Scientist: This target, a phage protein, ends in a phenylalanine that forms part of the binding site. We have an 85-residue minibinder to set against it.

The target sequence is MAELKNTITSVESTVKVTSKIKESTNLEGTVDIEKDGMKQTVLTISCNLTQNTVANVQTYPTNPNNMQLFFDNQEAAEAEVEKFRKIAKEKGKGLNCFVF

The starting binder is SDPREFRRWQSRVHLDALREALLDLERNPGRFTEEIARNFALEFFRNRDGLSDSELERAAAVVAPKYPRVFKRAEREARAARERQ

In silico complex, binder last:
């Protein structure tokens, strides 16, 4: 019996597996107005912070029937939105997320 | 009050936030990457009608020393997006 010499020419196969991780944080808040012992939420506020991007603080009315209550107290309500924006800007620094 | 008054308020707050962002970037112009600069420029051109030519010139001046073509590309992108609707 003749011995077979096995010569295996290996074909080198190159496989690259990579991944990317992108951090995000969602901030949500409300603006409440208390009048005559009754508290009503007039705005919801949100900001989605994603790593290495730009984010905008968004405001939404909670109820069409509360729009006049918001406008009657607009300066104070705006001040609360600005407090939220400052918090969002501070959290954005840790994500390299430019917030406005 | 009516829904259009609320939308005008939202727009005013948005524009004021962009103007504050411009002031921040004028004070610290090296704070962001090309991607952030591009997205900032896009926001300015998307809101072009509410901003003055001077404000756009100031925004370009902040971005151009480090990213000289970013504002021109962002203008083209914003115009193209408006035409597509």
């Amino acid at each position: 019996m003749a011995e077979l010499k096995n010569t295996i020419t290996s074909v080198e196969s190159t496989v690259k597996v990579t991944s990317k991780i992108k951090e995000s944080t969602n901030l949500e808040g409300t603006v409440d107005i208390e009048k005559d012992g009754m508290k009503q939420t007039v705005l919801t506020i949100s900001c989605n912070l994603t790593q290495n991007t730009v984010a905008n603080v968004q405001t939404y009315p909670t109820n069409p029937n509360n729009m006049q209550l918001f406008f009657d107290n607009q300066e104070a309500a705006e001040a609360e939105v600005e407090k939220f924006r400052k918090i969002a800007k501070e959290k954005g620094k840790g994500l390299n997320c430019f917030v406005f | 009050s009516d829904p259009r008054e609320f939308r005008r308020w939202q727009s005013r707050v948005h524009l004021d936030a962009l103007r504050e962002a411009l002031l921040d970037l004028e004070r610290n112009p090296g704070r962001f990457t090309e991607e952030i600069a591009r997205n900032f420029a896009l926001e300015f051109f998307r809101n072009r009608d509410g901003l003055s030519d001077s404000e756009l010139e100031r925004a370009a001046a902040v971005v151009a020393p480090k990213y000289p073509r970013v504002f021109k590309r962002a203008e083209r992108e914003a115009r193209a997006a408006r035409e597509r609707q």

What kind of evidence is there?

Colleague: All structures and effects on binding come from a predictive model, and none is measured. Each variant is compared with the reference, the best design so far.

Scientist: The binder's Leu18 and Glu43 both touch that terminal residue, Phe100. What happens with Leu18 to Ile and Glu43 to Met together?

Colleague: The variant is a poorer predicted binder. Both new side chains still meet Phe100, and the binder's Asp24 and Arg31 pick up target Phe98. The contacts don't explain the decline, and neither replacement can be singled out.

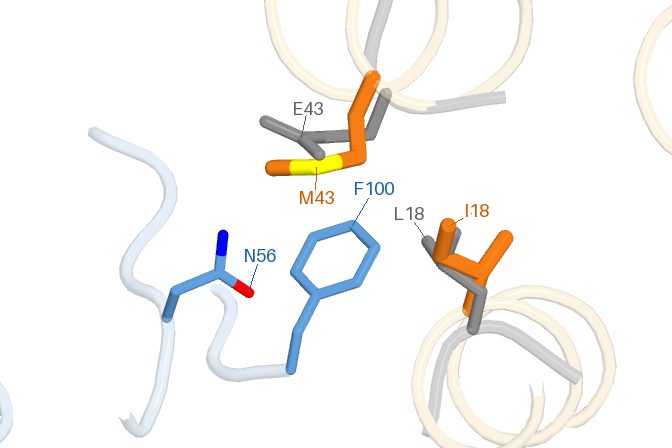
Leu18 to Ile and Glu43 to Met near Asn56 and Phe100, with old side chains gray, new ones orange and target residues blue. Dashes in these pictures mark polar contacts in a single prediction; a bond that most other predictions lack is treated as absent in the text.

Scientist: In the binder's first helix, Glu5 rests on target Phe71. What about Glu5 to Arg?

Colleague: That is predicted to strengthen binding, and it becomes the reference. Arg5 still meets Phe71, while the binder's Trp9, Val13 and Ala17 gain target Gln74, Glu78 and Arg85, respectively. A positive side chain may suit the aromatic ring better and help the helix settle.

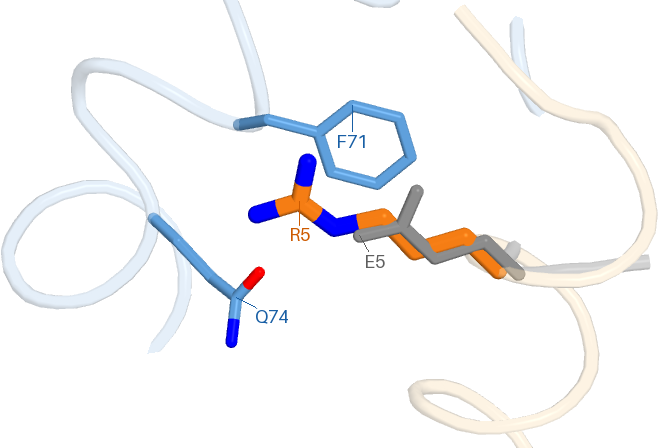
Glu5 to Arg beside target Phe71 and Gln74.

Scientist: Phe40, in the binder's second helix, only grazes target Val54. And Phe40 to Tyr?

Colleague: The score is essentially unchanged, so Phe40 stays. Tyrosine grazes Val54 too, and its hydroxyl apparently finds no useful partner.

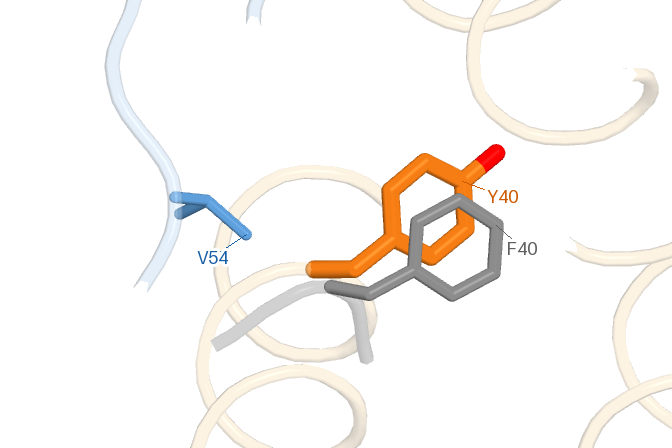
Phe40 to Tyr near target Val54.

Scientist: Suppose we combine Arg5 to Ala with Glu43 to Tyr, where the old residues touch target Phe71 and Phe100, respectively?

Colleague: That variant is less likely to bind, by the model. Ala5 keeps Phe71, and Tyr43 spreads across target Val54, Asn56 and Phe100. However, the contacts that arrived with Arg5 disappear. Their loss may matter, though either replacement could be responsible.

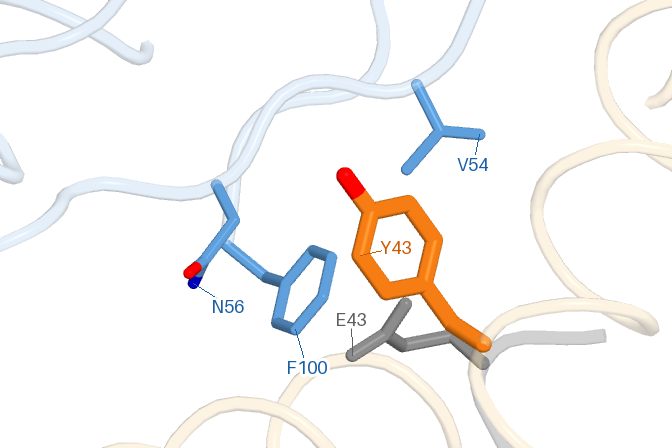
Glu43 to Tyr among target Val54, Asn56 and Phe100.

Scientist: Back to the binder's Leu18, against target Phe100. What does Leu18 to Arg do?

Colleague: It is predicted to bind far more weakly. Arg18 still reaches Phe100, but the binder's His14 loses that ring, and its Val13 and Ala17 lose target Glu78 and Arg85. A long, charged side chain probably fits this hydrophobic spot badly and disturbs the helix.

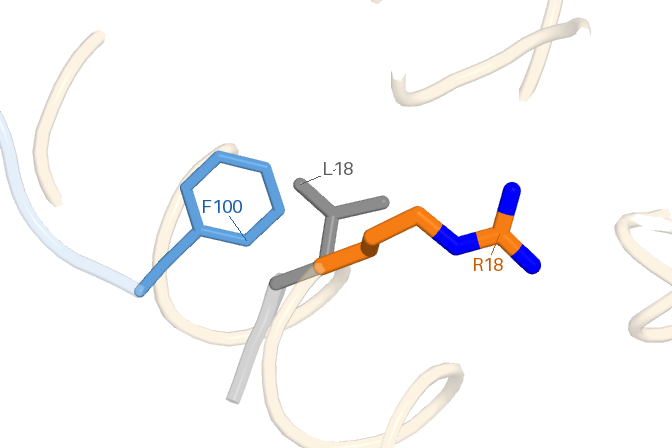
Leu18 to Arg beside target Phe100.

Scientist: Further along that helix, Leu25 lies against target Phe98. How does Leu25 to Ala fare?

Colleague: It is superior by the score and is carried forward. Ala25 still touches Phe98, the binder's Phe32 joins it, and its Phe40 reaches Phe100. Meanwhile the binder's His14 and Ala17 leave Phe100, and its Asn39 loses a hydrogen bond to target Thr53. The smaller side chain plausibly makes room for the aromatic rings to meet.

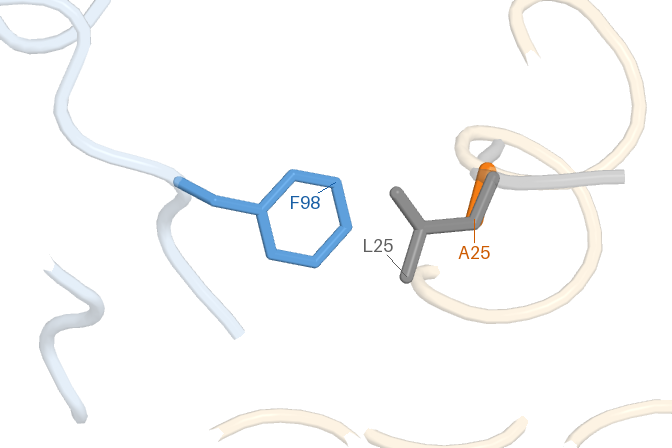
Leu25 to Ala beside target Phe98.

Scientist: What about Glu43 to Tyr alone, with the glutamate still touching target Phe100?

Colleague: The replacement is predicted to weaken binding. Tyr43 contacts target Val54, Asn56 and Phe100 and hydrogen-bonds to Asn56, but the binder's Phe40 loses Phe100 and its Val13 loses target Glu78. The tyrosine's own gains may come at the expense of the fit elsewhere.

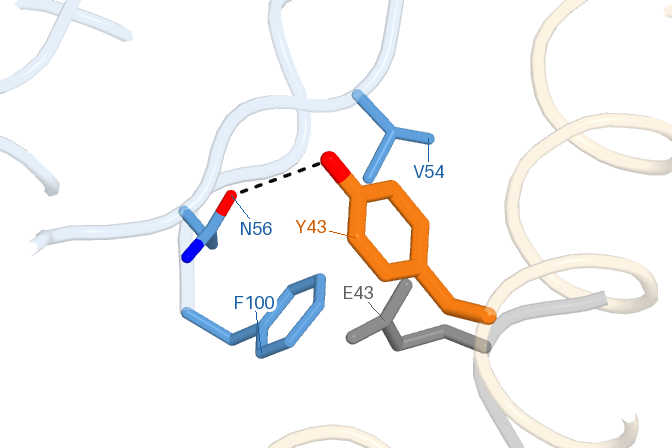
Glu43 to Tyr as a single replacement, with target Val54, Asn56 and Phe100.

Scientist: The binder's Trp9 touches target Leu43, Thr59, Phe70 and Gln74, and hydrogen-bonds to Glu78. What follows from Trp9 to Arg?

Colleague: A poorer predicted binder. Arg9 keeps Gln74 and forms a salt bridge with Glu78, but gives up Leu43, Thr59 and Phe70. The binder's Arg12 also loses its own bridge to Glu78. An ion pair seems a poor substitute for the broad indole ring.

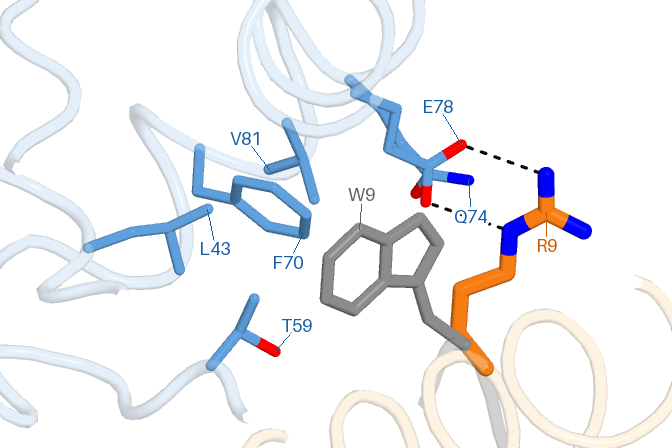
Trp9 to Arg amid target Leu43, Thr59, Phe70, Gln74, Glu78 and Val81.

Scientist: The binder's Asp16 sits near the like charge of target Glu78, and its Glu43 touches Phe100. What if Asp16 to Arg accompanies Glu43 to Tyr?

Colleague: The pair is inferior by the score. Arg16 makes a salt bridge to Glu78, and Tyr43 repeats its contacts with Val54, Asn56 and Phe100, while the binder's Glu20 comes near the like-charged target Glu82. Since Tyr43 is unfavorable alone, it is the likelier cause.

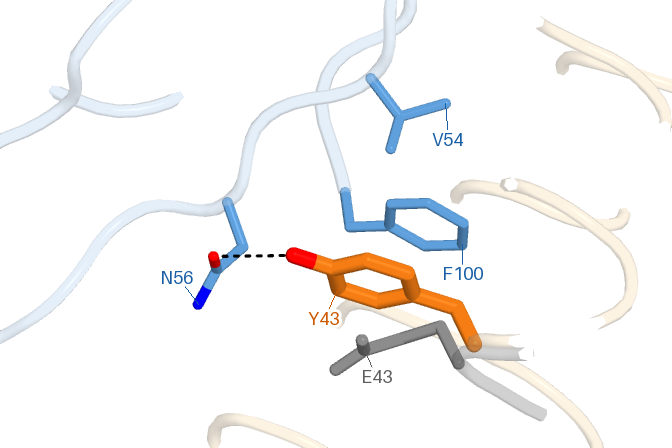
Glu43 to Tyr, from the paired variant, beside target Val54, Asn56 and Phe100.

Scientist: The binder's Phe6 nestles among target Leu43, Pro61, Phe70 and Phe71, and its Ala17 touches Arg85. How about Phe6 to Tyr with Ala17 to Phe?

Colleague: This variant is predicted to bind more tightly and becomes the reference. Tyr6 keeps those neighbors, adds target Met67 and hydrogen-bonds to Thr59. Phe17 lies across target Val81, Glu82 and Arg85, with a backbone hydrogen bond to Arg85. Either the hydroxyl or the added ring could be helping.

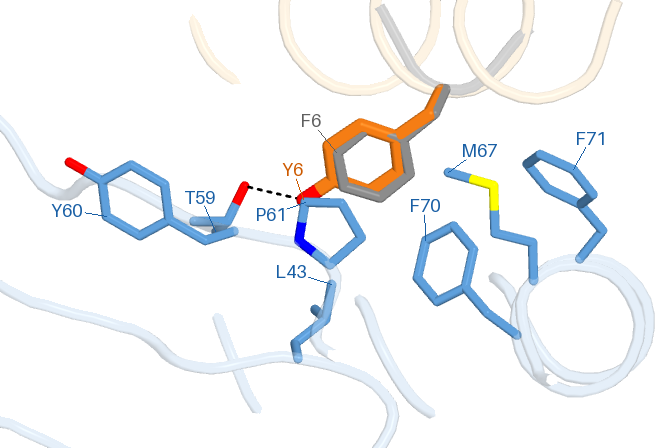
Phe6 to Tyr among target Leu43, Thr59, Tyr60, Pro61, Met67, Phe70 and Phe71.

Scientist: The binder's Gln10 hydrogen-bonds to target Thr59, and its Arg12 forms a salt bridge with Glu78. What comes of Gln10 to Trp plus Arg12 to Glu?

Colleague: Predicted binding is about level, so neither is kept. Trp10 covers target Val57, Gln58, Thr59 and Val81, while Glu12 has no lasting partner. The added packing may offset the lost polar contacts.

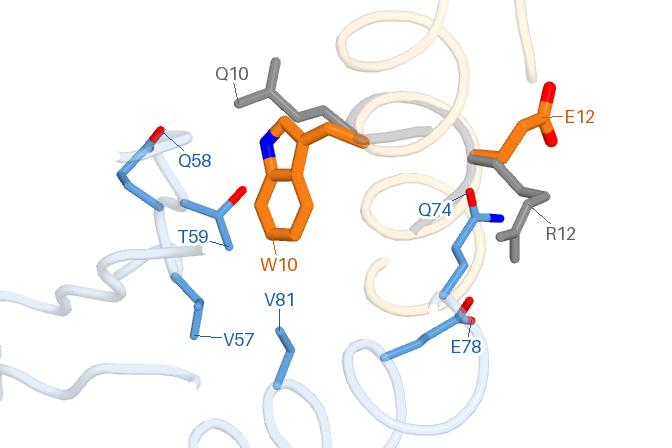
Gln10 to Trp and Arg12 to Glu, with target Val57, Gln58, Thr59, Gln74, Glu78 and Val81.

Scientist: Asn28, in a binder loop, has no consistent contact with the target. What about Asn28 to Gln?

Colleague: By the model, it is less likely to bind. Gln28 has no consistent contact either, so the interface offers no explanation. Asparagine may suit the loop's shape better.

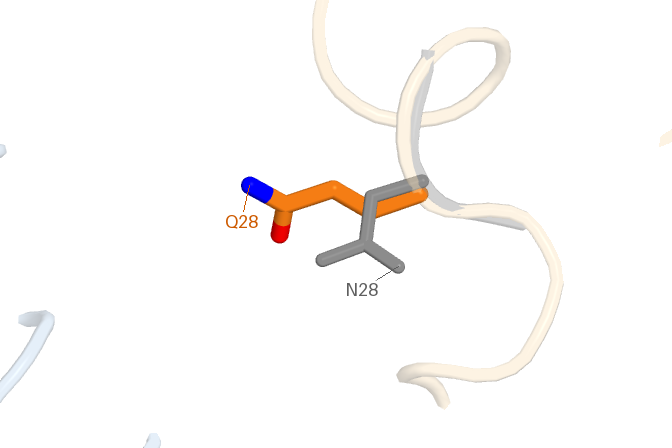
Asn28 to Gln, with no target residue close enough to show.

Scientist: And Asp16 to Arg alone, where the aspartate faces the negative charge of target Glu78?

Colleague: The score hardly moves, and Asp16 stays. Arg16 forms salt bridges with target Glu78 and Glu82, but the binder's Glu20 again approaches Glu82. That repulsion may cancel the gain, or exposed ion pairs may be worth little here.

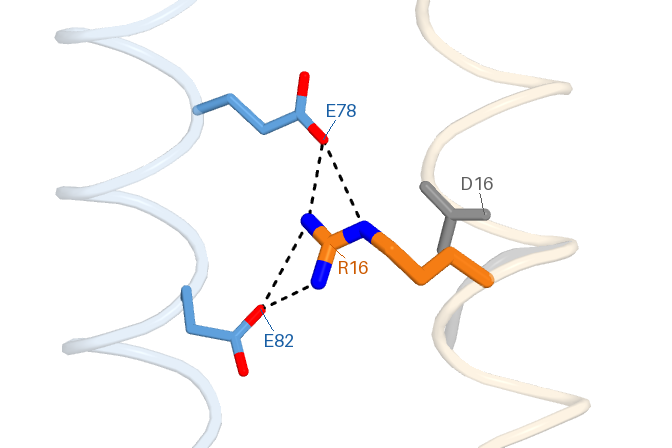
Asp16 to Arg near target Glu78 and Glu82.

Scientist: Asn47, in the binder's second helix, makes no steady contact with the target. Does Asn47 to Tyr matter?

Colleague: Predicted binding is much the same, so it is not adopted. Tyr47 finds no partner either, presumably because it lies too far away.

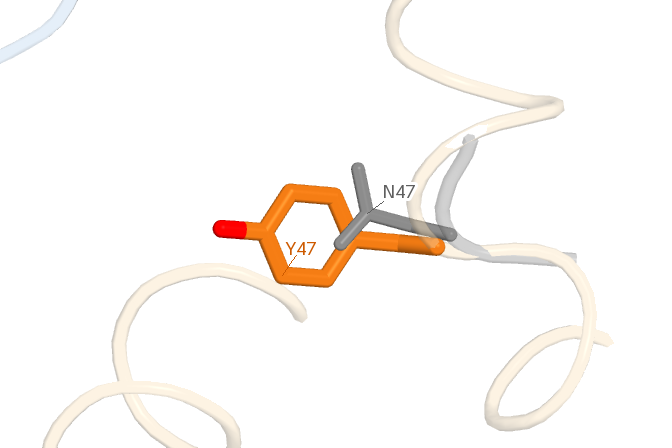
Asn47 to Tyr, with no target residue within range.

Scientist: The binder's Tyr6 touches target Leu43, Pro61, Met67, Phe70 and Phe71 and hydrogen-bonds to Thr59. What if we reverse it, Tyr6 to Phe?

Colleague: The two are comparable by the score, and the reference keeps tyrosine. Phe6 retains Leu43, Pro61 and Phe70 but loses the rest, including the hydrogen bond. The hydroxyl therefore looks dispensable, which points to Phe17 as the main source of the earlier gain.

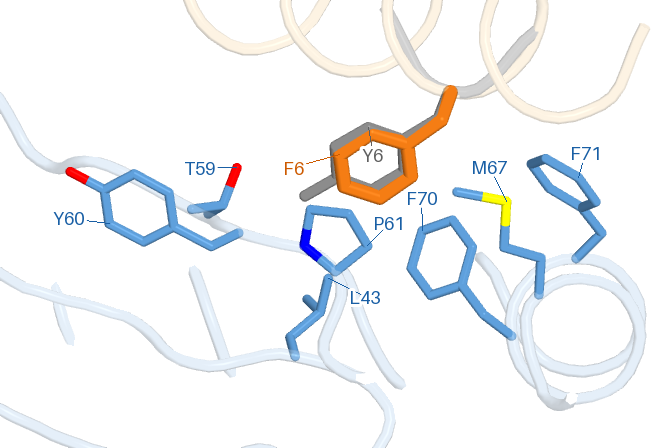
Tyr6 to Phe among target Leu43, Thr59, Tyr60, Pro61, Met67, Phe70 and Phe71.

Scientist: The binder's Gln10 hydrogen-bonds to both the backbone and side chain of target Thr59. How does Gln10 to Lys compare?

Colleague: It is about as likely to bind, by the model, and Gln10 remains. Lys10 keeps the backbone bond and adds one to target Gln58, apparently an even trade.

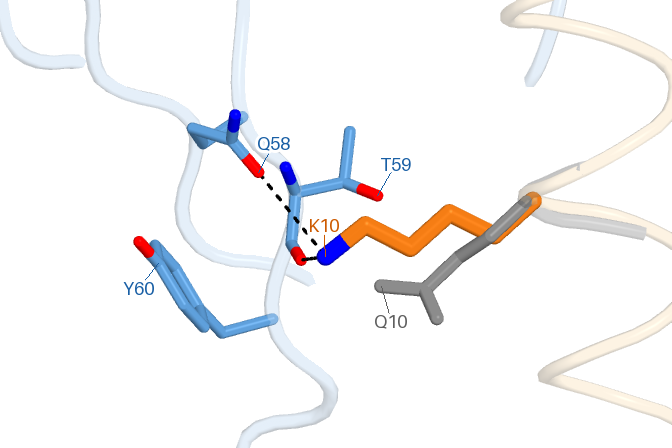
Gln10 to Lys beside target Gln58, Thr59 and Tyr60.

Scientist: What about Arg12 to Phe, at the binder's salt bridge with target Glu78?

Colleague: That is predicted to weaken binding. Phe12 finds no stable contact, the binder's Tyr6 loses target Phe70 and Phe71, and its Val13 loses Glu78. Losing the bridge may contribute, although the variant with Glu12 and Trp10 holds level without it.

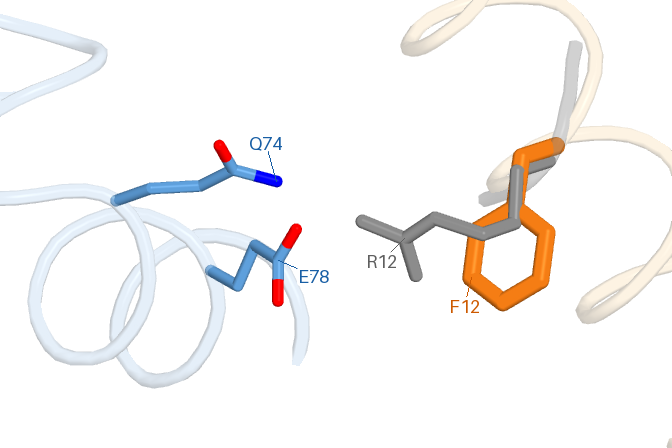
Arg12 to Phe near target Gln74 and Glu78.

Scientist: Which design comes out best overall?

Colleague: The one carrying Glu5 to Arg, Phe6 to Tyr, Ala17 to Phe and Leu25 to Ala. It is a far better predicted binder than the start, and the model is confident in its interface.

Its sequence is SDPRRYRRWQSRVHLDFLREALLDAERNPGRFTEEIARNFALEFFRNRDGLSDSELERAAAVVAPKYPRVFKRAEREARAARERQ

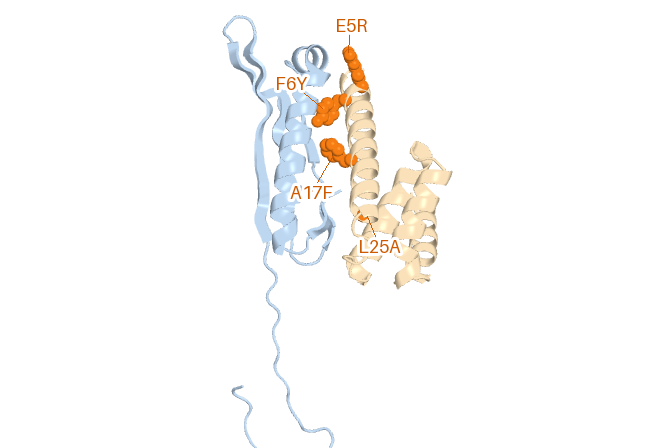
The final complex, with the target pale blue, the binder pale orange and side chains that differ from the start as orange spheres.

Scientist: So what does this target want from a binder?

Colleague: The predictions favor aromatic residues along the binder's first helix. Position 6 takes Phe or Tyr against target Leu43, Pro61 and Phe70. Trp9 spans target Thr59, Phe70 and Glu78, and Phe17 covers Val81, Glu82 and Arg85. Arginine is favored over glutamate at position 5, beside target Phe71, and over phenylalanine at 12, beside Glu78. Position 10 is more tolerant.

Around target Phe98 and Phe100, they favor leucine at binder position 18 and a small residue at 25, leaving room for the binder's Phe32 and Phe40. They also favor keeping its Glu43 and the loop's Asn28. They disfavor arginine at 9 and especially at 18, and tyrosine at 43, while extra salt bridges from position 16 bring no predicted gain.